Q: A phenylalanine sits on a loop of this target, a bacterial Immunity protein 63 domain-containing protein, with charged side chains close by. What does such a surface want from a 69-residue minibinder?

The target sequence is: MKTLAEIEAEVARLSERIAAPGNAYPTFGYSADFARPHIEIGGGQYHYVAVERGTEVFRKSTSDLDELLYWIFDGVTFSMACAYELEHRIPGQDFRRLMFSKRVELLTSIDPDMGRRGKEQIAETLRNAPFNDDRA

The starting binder is: MSKEEIAKEQVAESLYEIRKLFSDVPPEVVRNIVDKIVKKYYEELLRFSSLWEVMYFLYLEVKKELKKQ

Here is the predicted structure of the unmutated complex.
């Protein structure tokens, strides 16, 4: 199992690959409230946790560091891809086109396995809700 | 986990990401809007298959609500 300091260093290293903003990261070992995720270690697992108004509102746990890292960067890349779409919006086009493309680009730049997972999740989403430019 | 518990957790997980996208809006205003959306669209939220579908839906609906204000 990695320590909190080792996880923080790895998150910082990977975040540089996509120039993630400073508020993109979880906190490590403590809660900043306001639903900001934080990392805890206990019981042989990594925990991805958030507190809102002093109450724990989610907790996801894994013994797999790669799964923890995916949870962290899934959030980081989502908000970055949304920001990218807002900046580059194409009227009359389903905004998910730019957002999904940018998210996969970002995830792949972090780690090819994350990029592959992102593509698979997008493919599943599109099977259920194909792109529709009429909703743009 | 039940569909209700999964959806609740996904909304909670989305909240910080949504706040970052609307950083010029007070965080409690964003929270109140998200609560309103969750109440109004409860059944739709149960049908999403992934976290980022929930995040994307919430982003859209928060954006719409802020335009009204």
């Amino acid at each position: 199992m990695k320590t909190l300091a080792e996880i923080e260093a790895e998150v910082a290293r990977l975040s540089e690959r996509i120039a993630a903003p400073g508020n993109a990261y979880p906190t490590f070992g403590y809660s900043a409230d306001f639903a900001r995720p934080h990392i805890e270690i206990g019981g042989g697992q990594y925990h991805y946790v958030a507190v809102e108004r002093g109450t724990e509102v989610f907790r996801k746990s894994t013994s797999d560091l790669d799964e923890l890292l995916y949870w962290i960067f899934d959030g980081v890349t989502f908000s970055m891809a949304c920001a990218y779409e807002l900046e580059h919006r194409i009227p009359g086009q389903d905004f998910r086109r730019l957002m999904f493309s940018k998210r996969v680009e970002l995830l792949t730049s972090i780690d090819p396995d994350m990029g592959r997972r992102g593509k698979e999740q997008i493919a599943e989403t599109l099977r259920n809700a194909p792109f529709n430019d009429d909703r743009a | 986990m039940s569909k209700e518990e999964i959806a609740k957790e996904q909304v909670a997980e989305s909240l910080y990401e949504i706040r970052k996208l609307f950083s010029d809006v007070p965080p409690e205003v964003v929270r109140n809007i998200v609560d309103k959306i969750v109440k109004k669209y409860y059944e739709e939220l149960l049908r999403f298959s992934s976290l980022w579908e929930v995040m994307y839906f919430l982003y859209l609906e928060v954006k719409k609500e802020l335009k009204k204000q």

A: That residue is target F34, and at the start the binder's first two helices both touch it. Helix 1 also runs past target V57, F58 and S79, while helix 3 lies against a largely hydrophobic patch around target F78 and F95. All structures and binding outcomes here are computed, not measured. Each step mutates the incumbent, the best design so far.

Q: What does R31Q do in helix 2?

A: It scores below the starting design. Binder R31 lies against target E52 and R53 and forms a salt bridge with E52. Glutamine only grazes them, so losing the bridge probably outweighs any relief of repulsion from R53.

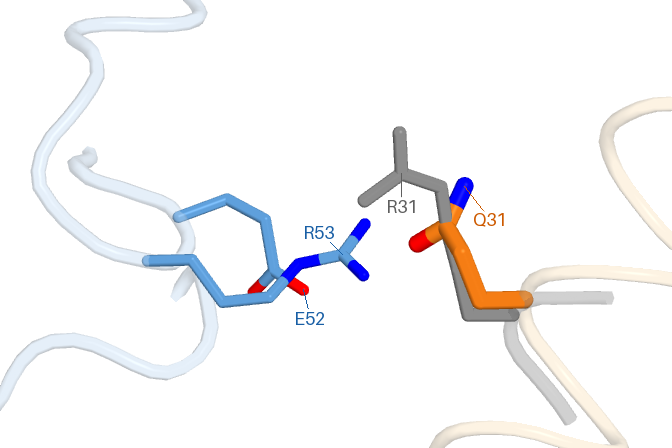
R31Q beside target E52 and R53, with the old side chain gray, the new one orange and target residues blue. Only one of the repeated predictions is pictured each time, with dashes for its possible hydrogen bonds; only those that persist from model to model count as bonds in the text.

Q: And S49P, in a binder loop?

A: Predicted binding is greatly reduced. S49 has no steady contact with the target, and the variant cannot be placed with confidence, so contacts offer no explanation. Proline may restrict the backbone in a way this loop cannot accommodate.

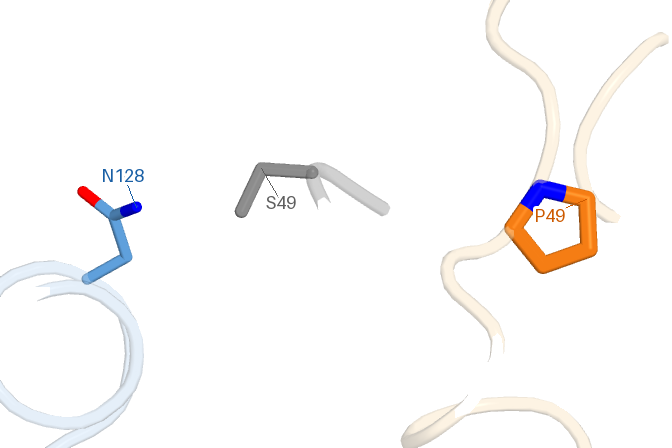
S49P near target N128, with the variant laid onto the earlier pose.

Q: What about L15V in helix 1?

A: It is predicted to bind worse. Leucine reaches target A35 and E52, whereas the shorter valine makes no lasting contact. The pose shifts, and binder A12 and E13 lose their packing on target V57 and F58, suggesting that leucine's reach helps seat this helix.

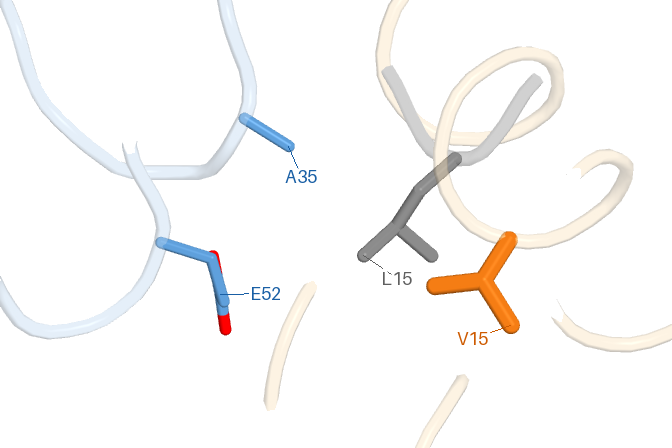
L15V with target A35 and E52.

Q: How does A12K fare, one turn earlier?

A: It is inferior by the score. Alanine fits against target V57 and F58, but lysine keeps only V57. The binder shifts, and its E13 loses a salt bridge to target K60. A long side chain may be hard to fit here.

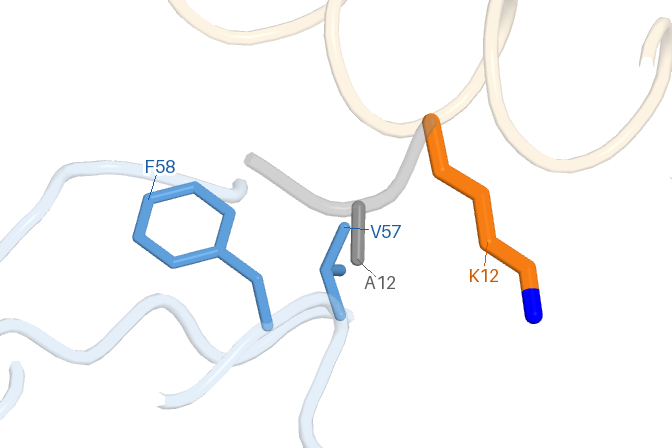
A12K beside target V57 and F58.

Q: In helix 3, what comes of Y56E?

A: The mutation is predicted to be harmful. Tyrosine rests on target F95, R96 and M99 and hydrogen-bonds to R96. Glutamate touches only F95 and forms no salt bridge with R96, so its charge seems a poor substitute for the ring's broad surface.

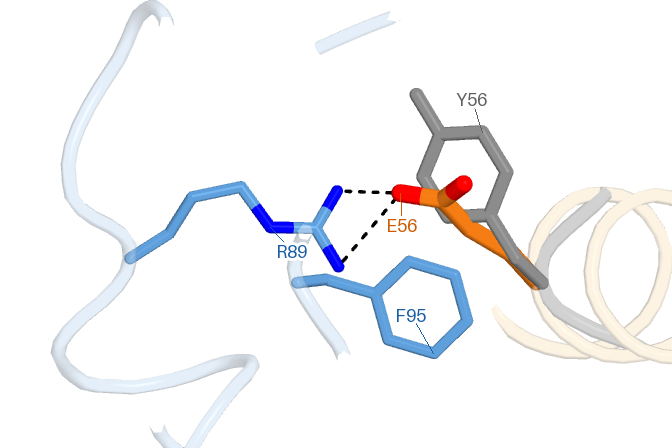
Y56E with target R89 and F95, the old binder laid onto the new pose.

Q: And L60P, farther along that helix?

A: Predicted binding is about unchanged, and the starting design remains the incumbent. Leucine's contact with target F95 disappears and the pose shifts, with binder Y16 gaining a hydrogen bond to the backbone of target Y25. Proline usually strains a helix, and the contacts do not clearly explain why it is tolerated.

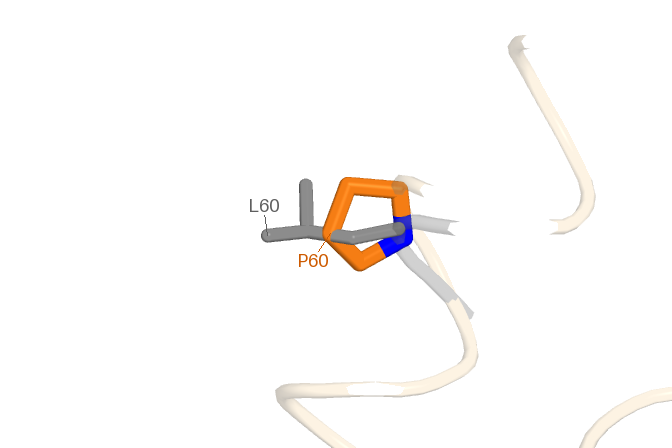
L60P, with the old binder laid onto the new pose and no target residue close enough to draw.

Q: What happens with A12W?

A: It scores below the incumbent. Like lysine, tryptophan keeps target V57 and loses F58. Since two large side chains of very different chemistry both do worse, the likely preference at this position is for small size.

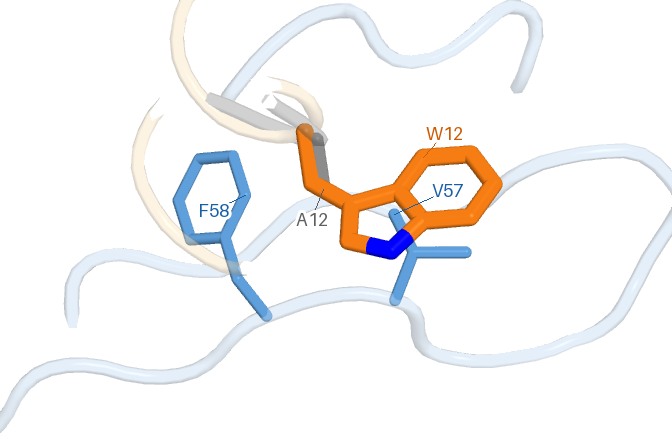
A12W against target V57 and F58.

Q: What does E53Y do in the binder's third helix?

A: Predicted binding is reduced. The glutamate only brushes target T125, while tyrosine lies against target F95 and R96 and hydrogen-bonds to R96. However, the pose shifts, separating binder E13 from target K60 and binder E17 from target G75. The local gain may come at the expense of helix 1.

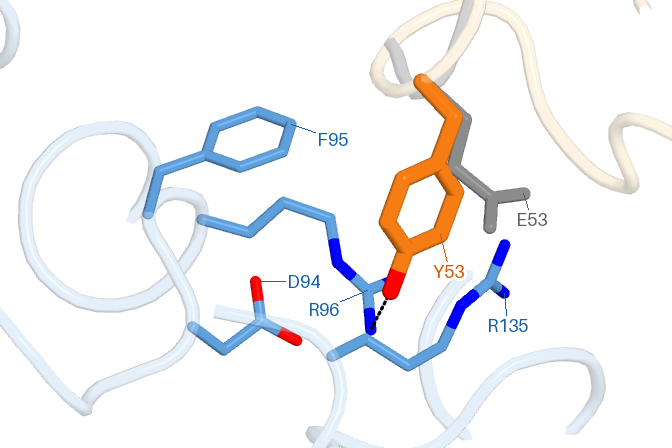
E53Y with target D94, F95, R96 and R135, the old binder laid onto the new pose.

Q: How about reversing a charge with R31E?

A: That variant is predicted to bind worse. Glutamate makes a salt bridge with target R53 but now sits near the like charge of target E52. Either charge meets both attraction and repulsion here, and arginine's pairing with E52 appears to be the better arrangement.

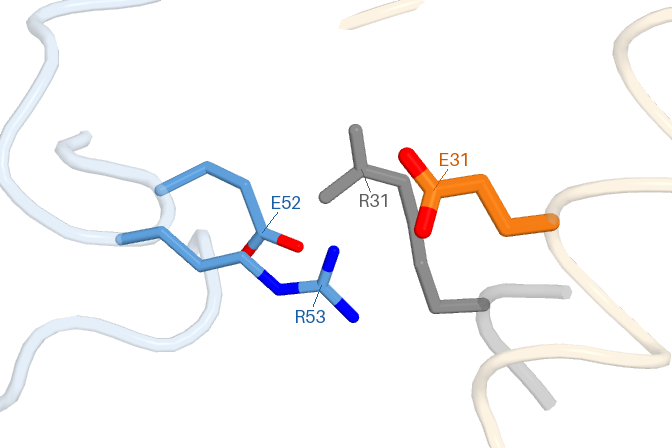
R31E beside target E52 and R53.

Q: What follows from R19I in helix 1?

A: It is inferior by the score. Arginine lies on target F34, hydrogen-bonds to its backbone and forms a salt bridge with target E52. Isoleucine keeps none of this, and the binder adopts a different pose. R19 probably helps set the starting orientation.

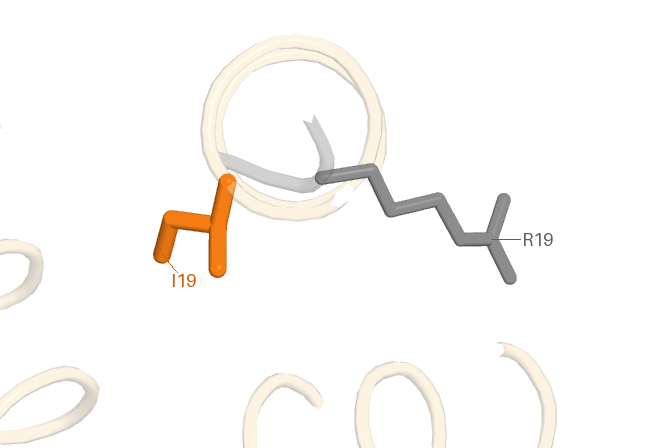
R19I, with the old binder laid onto the new pose and no target residue within drawing range.

Q: And R31Y?

A: It scores far below the incumbent. No reliable pose emerges, so tyrosine's contacts cannot be described. Like glutamine and glutamate, it lacks the positive charge that pairs with target E52, though that alone does not explain the larger drop.

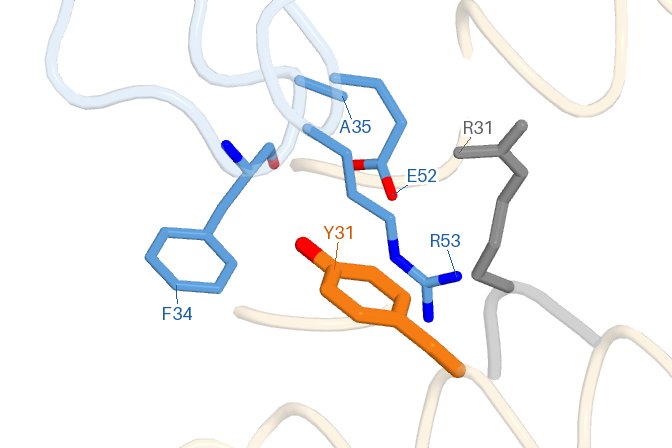
R31Y with target F34, A35, E52 and R53.

Q: What is the effect of K20M in helix 1?

A: It is predicted to be harmful. Methionine preserves lysine's packing against target N23 but loses the hydrogen bond to target S79, and salt bridges rearrange elsewhere. A polar tip seems to suit these polar neighbours.

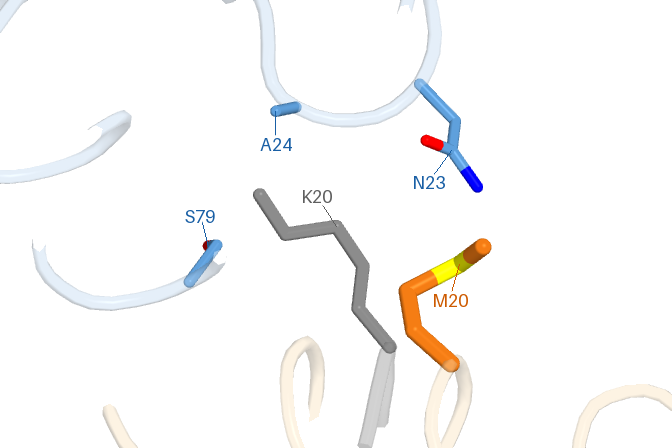
K20M near target N23, A24 and S79.

Q: Where does L15Y land?

A: Below the incumbent by the score. Tyrosine keeps target E52 and exchanges A35 for F34, while binder R19 loses its hydrogen bond to the F34 backbone and its bridge to E52. The ring may crowd R19. Taken with valine, this suggests that leucine's intermediate size fits best.

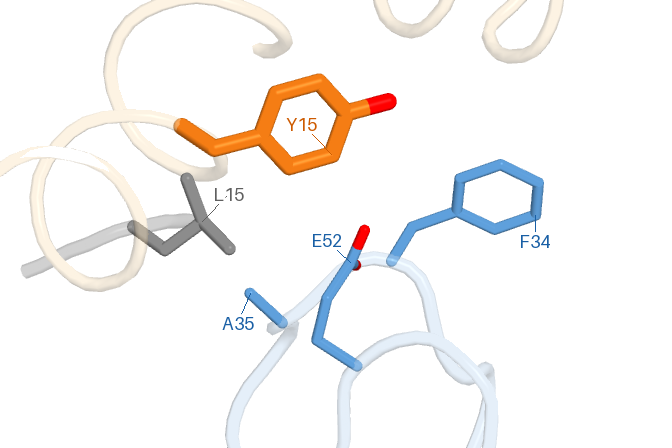
L15Y with target F34, A35 and E52.

Q: And L21T, in the same helix?

A: Predicted binding is reduced. Leucine nestles against target S79, C82 and A83, where threonine finds no steady partner. It is probably too short and too polar to cover that face of the target helix.

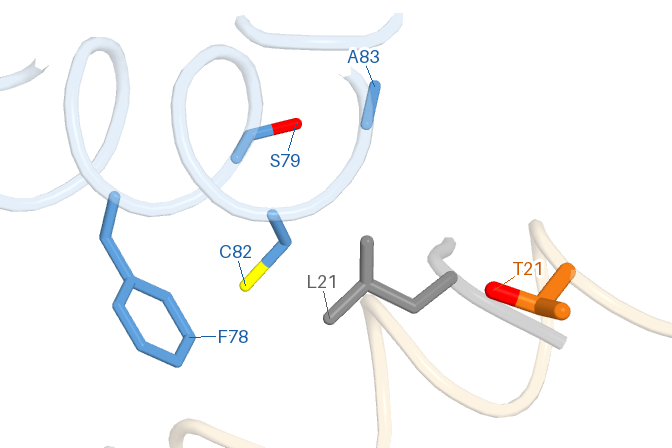
L21T beside target F78, S79, C82 and A83.

Q: What does Y16R do?

A: It is predicted to bind worse. In helix 1, tyrosine contacts target A35, R36 and P37 and hydrogen-bonds to the backbone of N23. Arginine keeps A35 and P37 and reaches target F58, but gives up R36 and the hydrogen bond. The rigid ring may be what positions a donor at that backbone.

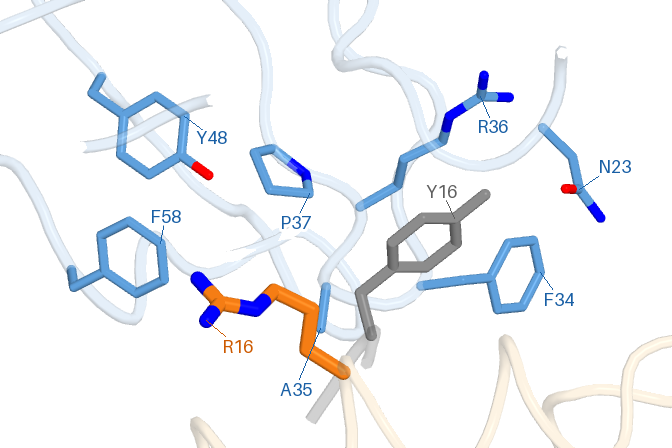
Y16R among target N23, A35, R36, P37 and F58.

Q: How does P27K fare in helix 2?

A: It is superior by the score and becomes the incumbent. Both proline and lysine touch target F34, but the pose shifts. Binder L15 gains target F34, L21 gains target L86, and R31 forms a salt bridge with target D33. In exchange, binder E13, L15 and Y16 lose their links to target K60, A35 and P37, respectively.

Removing proline may let helix 2 settle differently around the target loop. The D33 bridge is unlikely to be the whole reason, because it also appears in several variants that score worse.

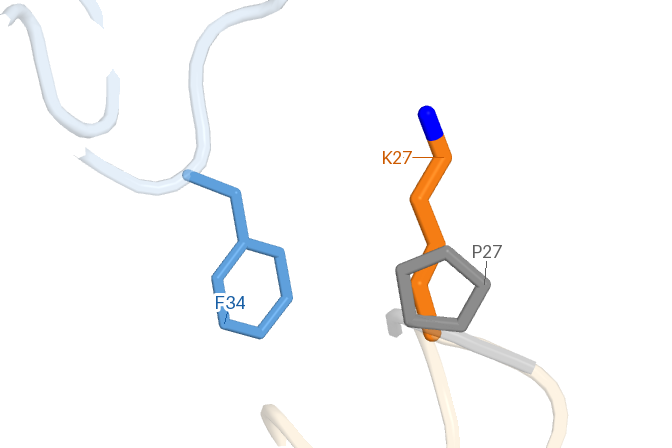
P27K beside target F34, with the old binder laid onto the new pose.

Q: With K27 carried forward, what does M55V do in helix 3?

A: Predicted binding is improved, making P27K+M55V the incumbent. In the shifted pose methionine touches target C82, whereas valine sits against target F78. A compact hydrophobic group may fit that aromatic ring more snugly, with less flexibility to lose on binding.

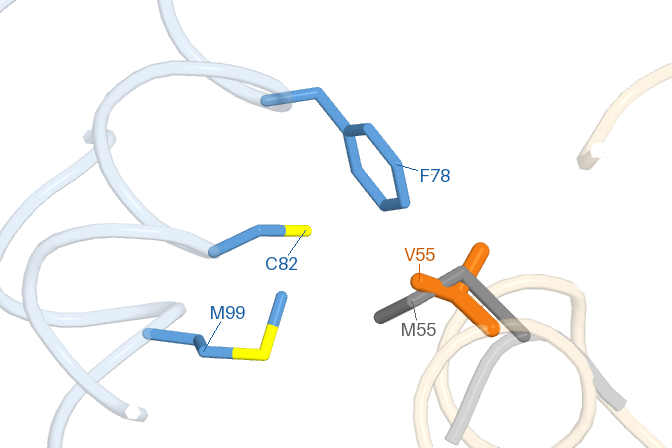
M55V with target F78, C82 and M99.

Q: What about W52E on that background?

A: It is predicted to be harmless, with no clear gain, so the incumbent stays. The binder's tryptophan, in helix 3, contacts target F78, F95, R96, M99, F100 and R103. Glutamate keeps all but R103. That retained packing may account for the result, although it does not explain why a charge is tolerated in such hydrophobic surroundings.

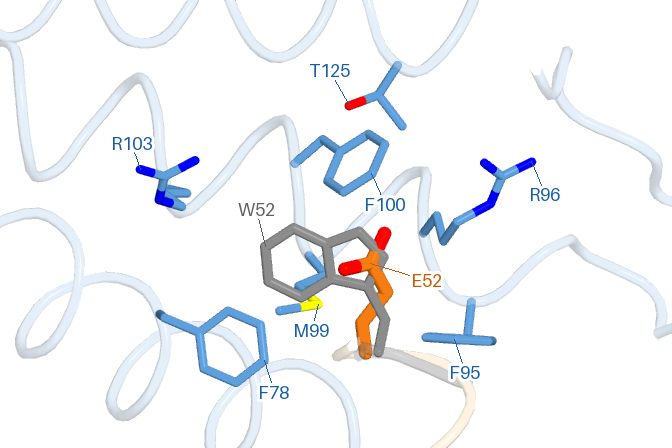
W52E among target F78, F95, R96, M99, F100 and R103.

Q: And W52Y?

A: It scores about level with the incumbent and is not carried forward. Tyrosine retains target F78, F95, M99 and F100, loses R96 and hydrogen-bonds to R103. With tryptophan, glutamate and tyrosine faring alike, this position seems to accept varied side chains that reach the patch.

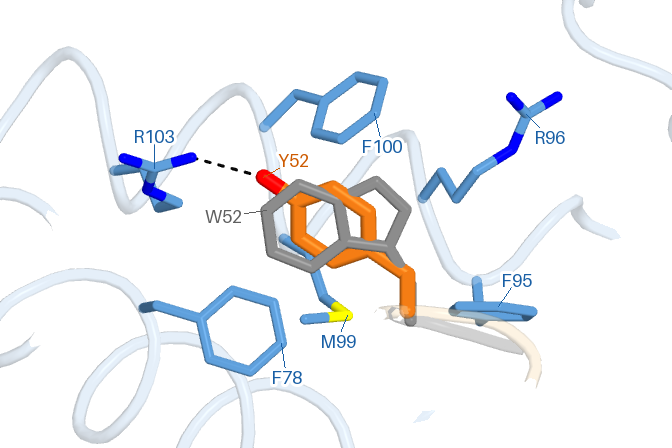
W52Y among target F78, F95, R96, M99, F100 and R103.

Q: Which design is best overall?

A: P27K+M55V, which scores far above the start and has a confidently predicted interface.

Its sequence is: MSKEEIAKEQVAESLYEIRKLFSDVPKEVVRNIVDKIVKKYYEELLRFSSLWEVVYFLYLEVKKELKKQ

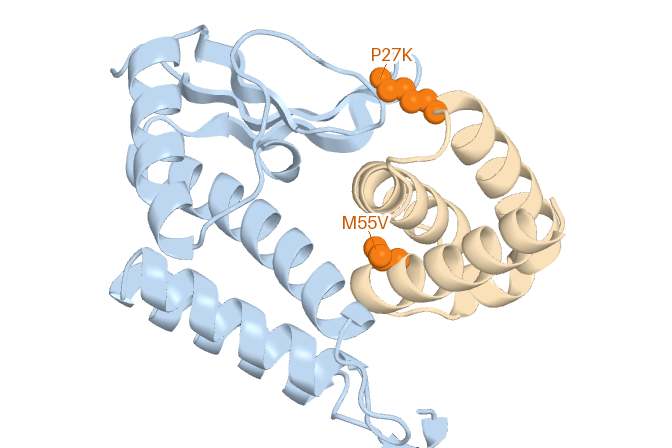
The whole final complex, with the target pale blue, the binder pale orange and the side chains from P27K+M55V as orange spheres.

Q: So what does this target want from a binder?

A: The predictions favor surrounding target F34, here with binder L15, R19, K27, V30 and R31. They prefer a medium-sized hydrophobic residue at 15, lysine over proline at 27, and arginine at 19 and 31. Binder R31 pairs with target D33 and E52, and binder D35 with target R53.

Along the rest of helix 1, steps made on the starting design favor a small residue at 12, tyrosine at 16 to reach the target N23 backbone, a hydrogen-bond donor at 20 for target S79, and leucine at 21. In helix 3, they favor tyrosine at 56 against target F95, and in the shifted pose valine at 55 against target F78 is preferred. Binder position 52 is permissive despite its extensive contacts.

The predictions argue against bulk at 12, shorter side chains at 15 or 21, removing the positive charge at 19 or 31, and proline in the loop at 49. They also disfavor tyrosine at 15 or 53, where new local contacts come with losses elsewhere in the interface.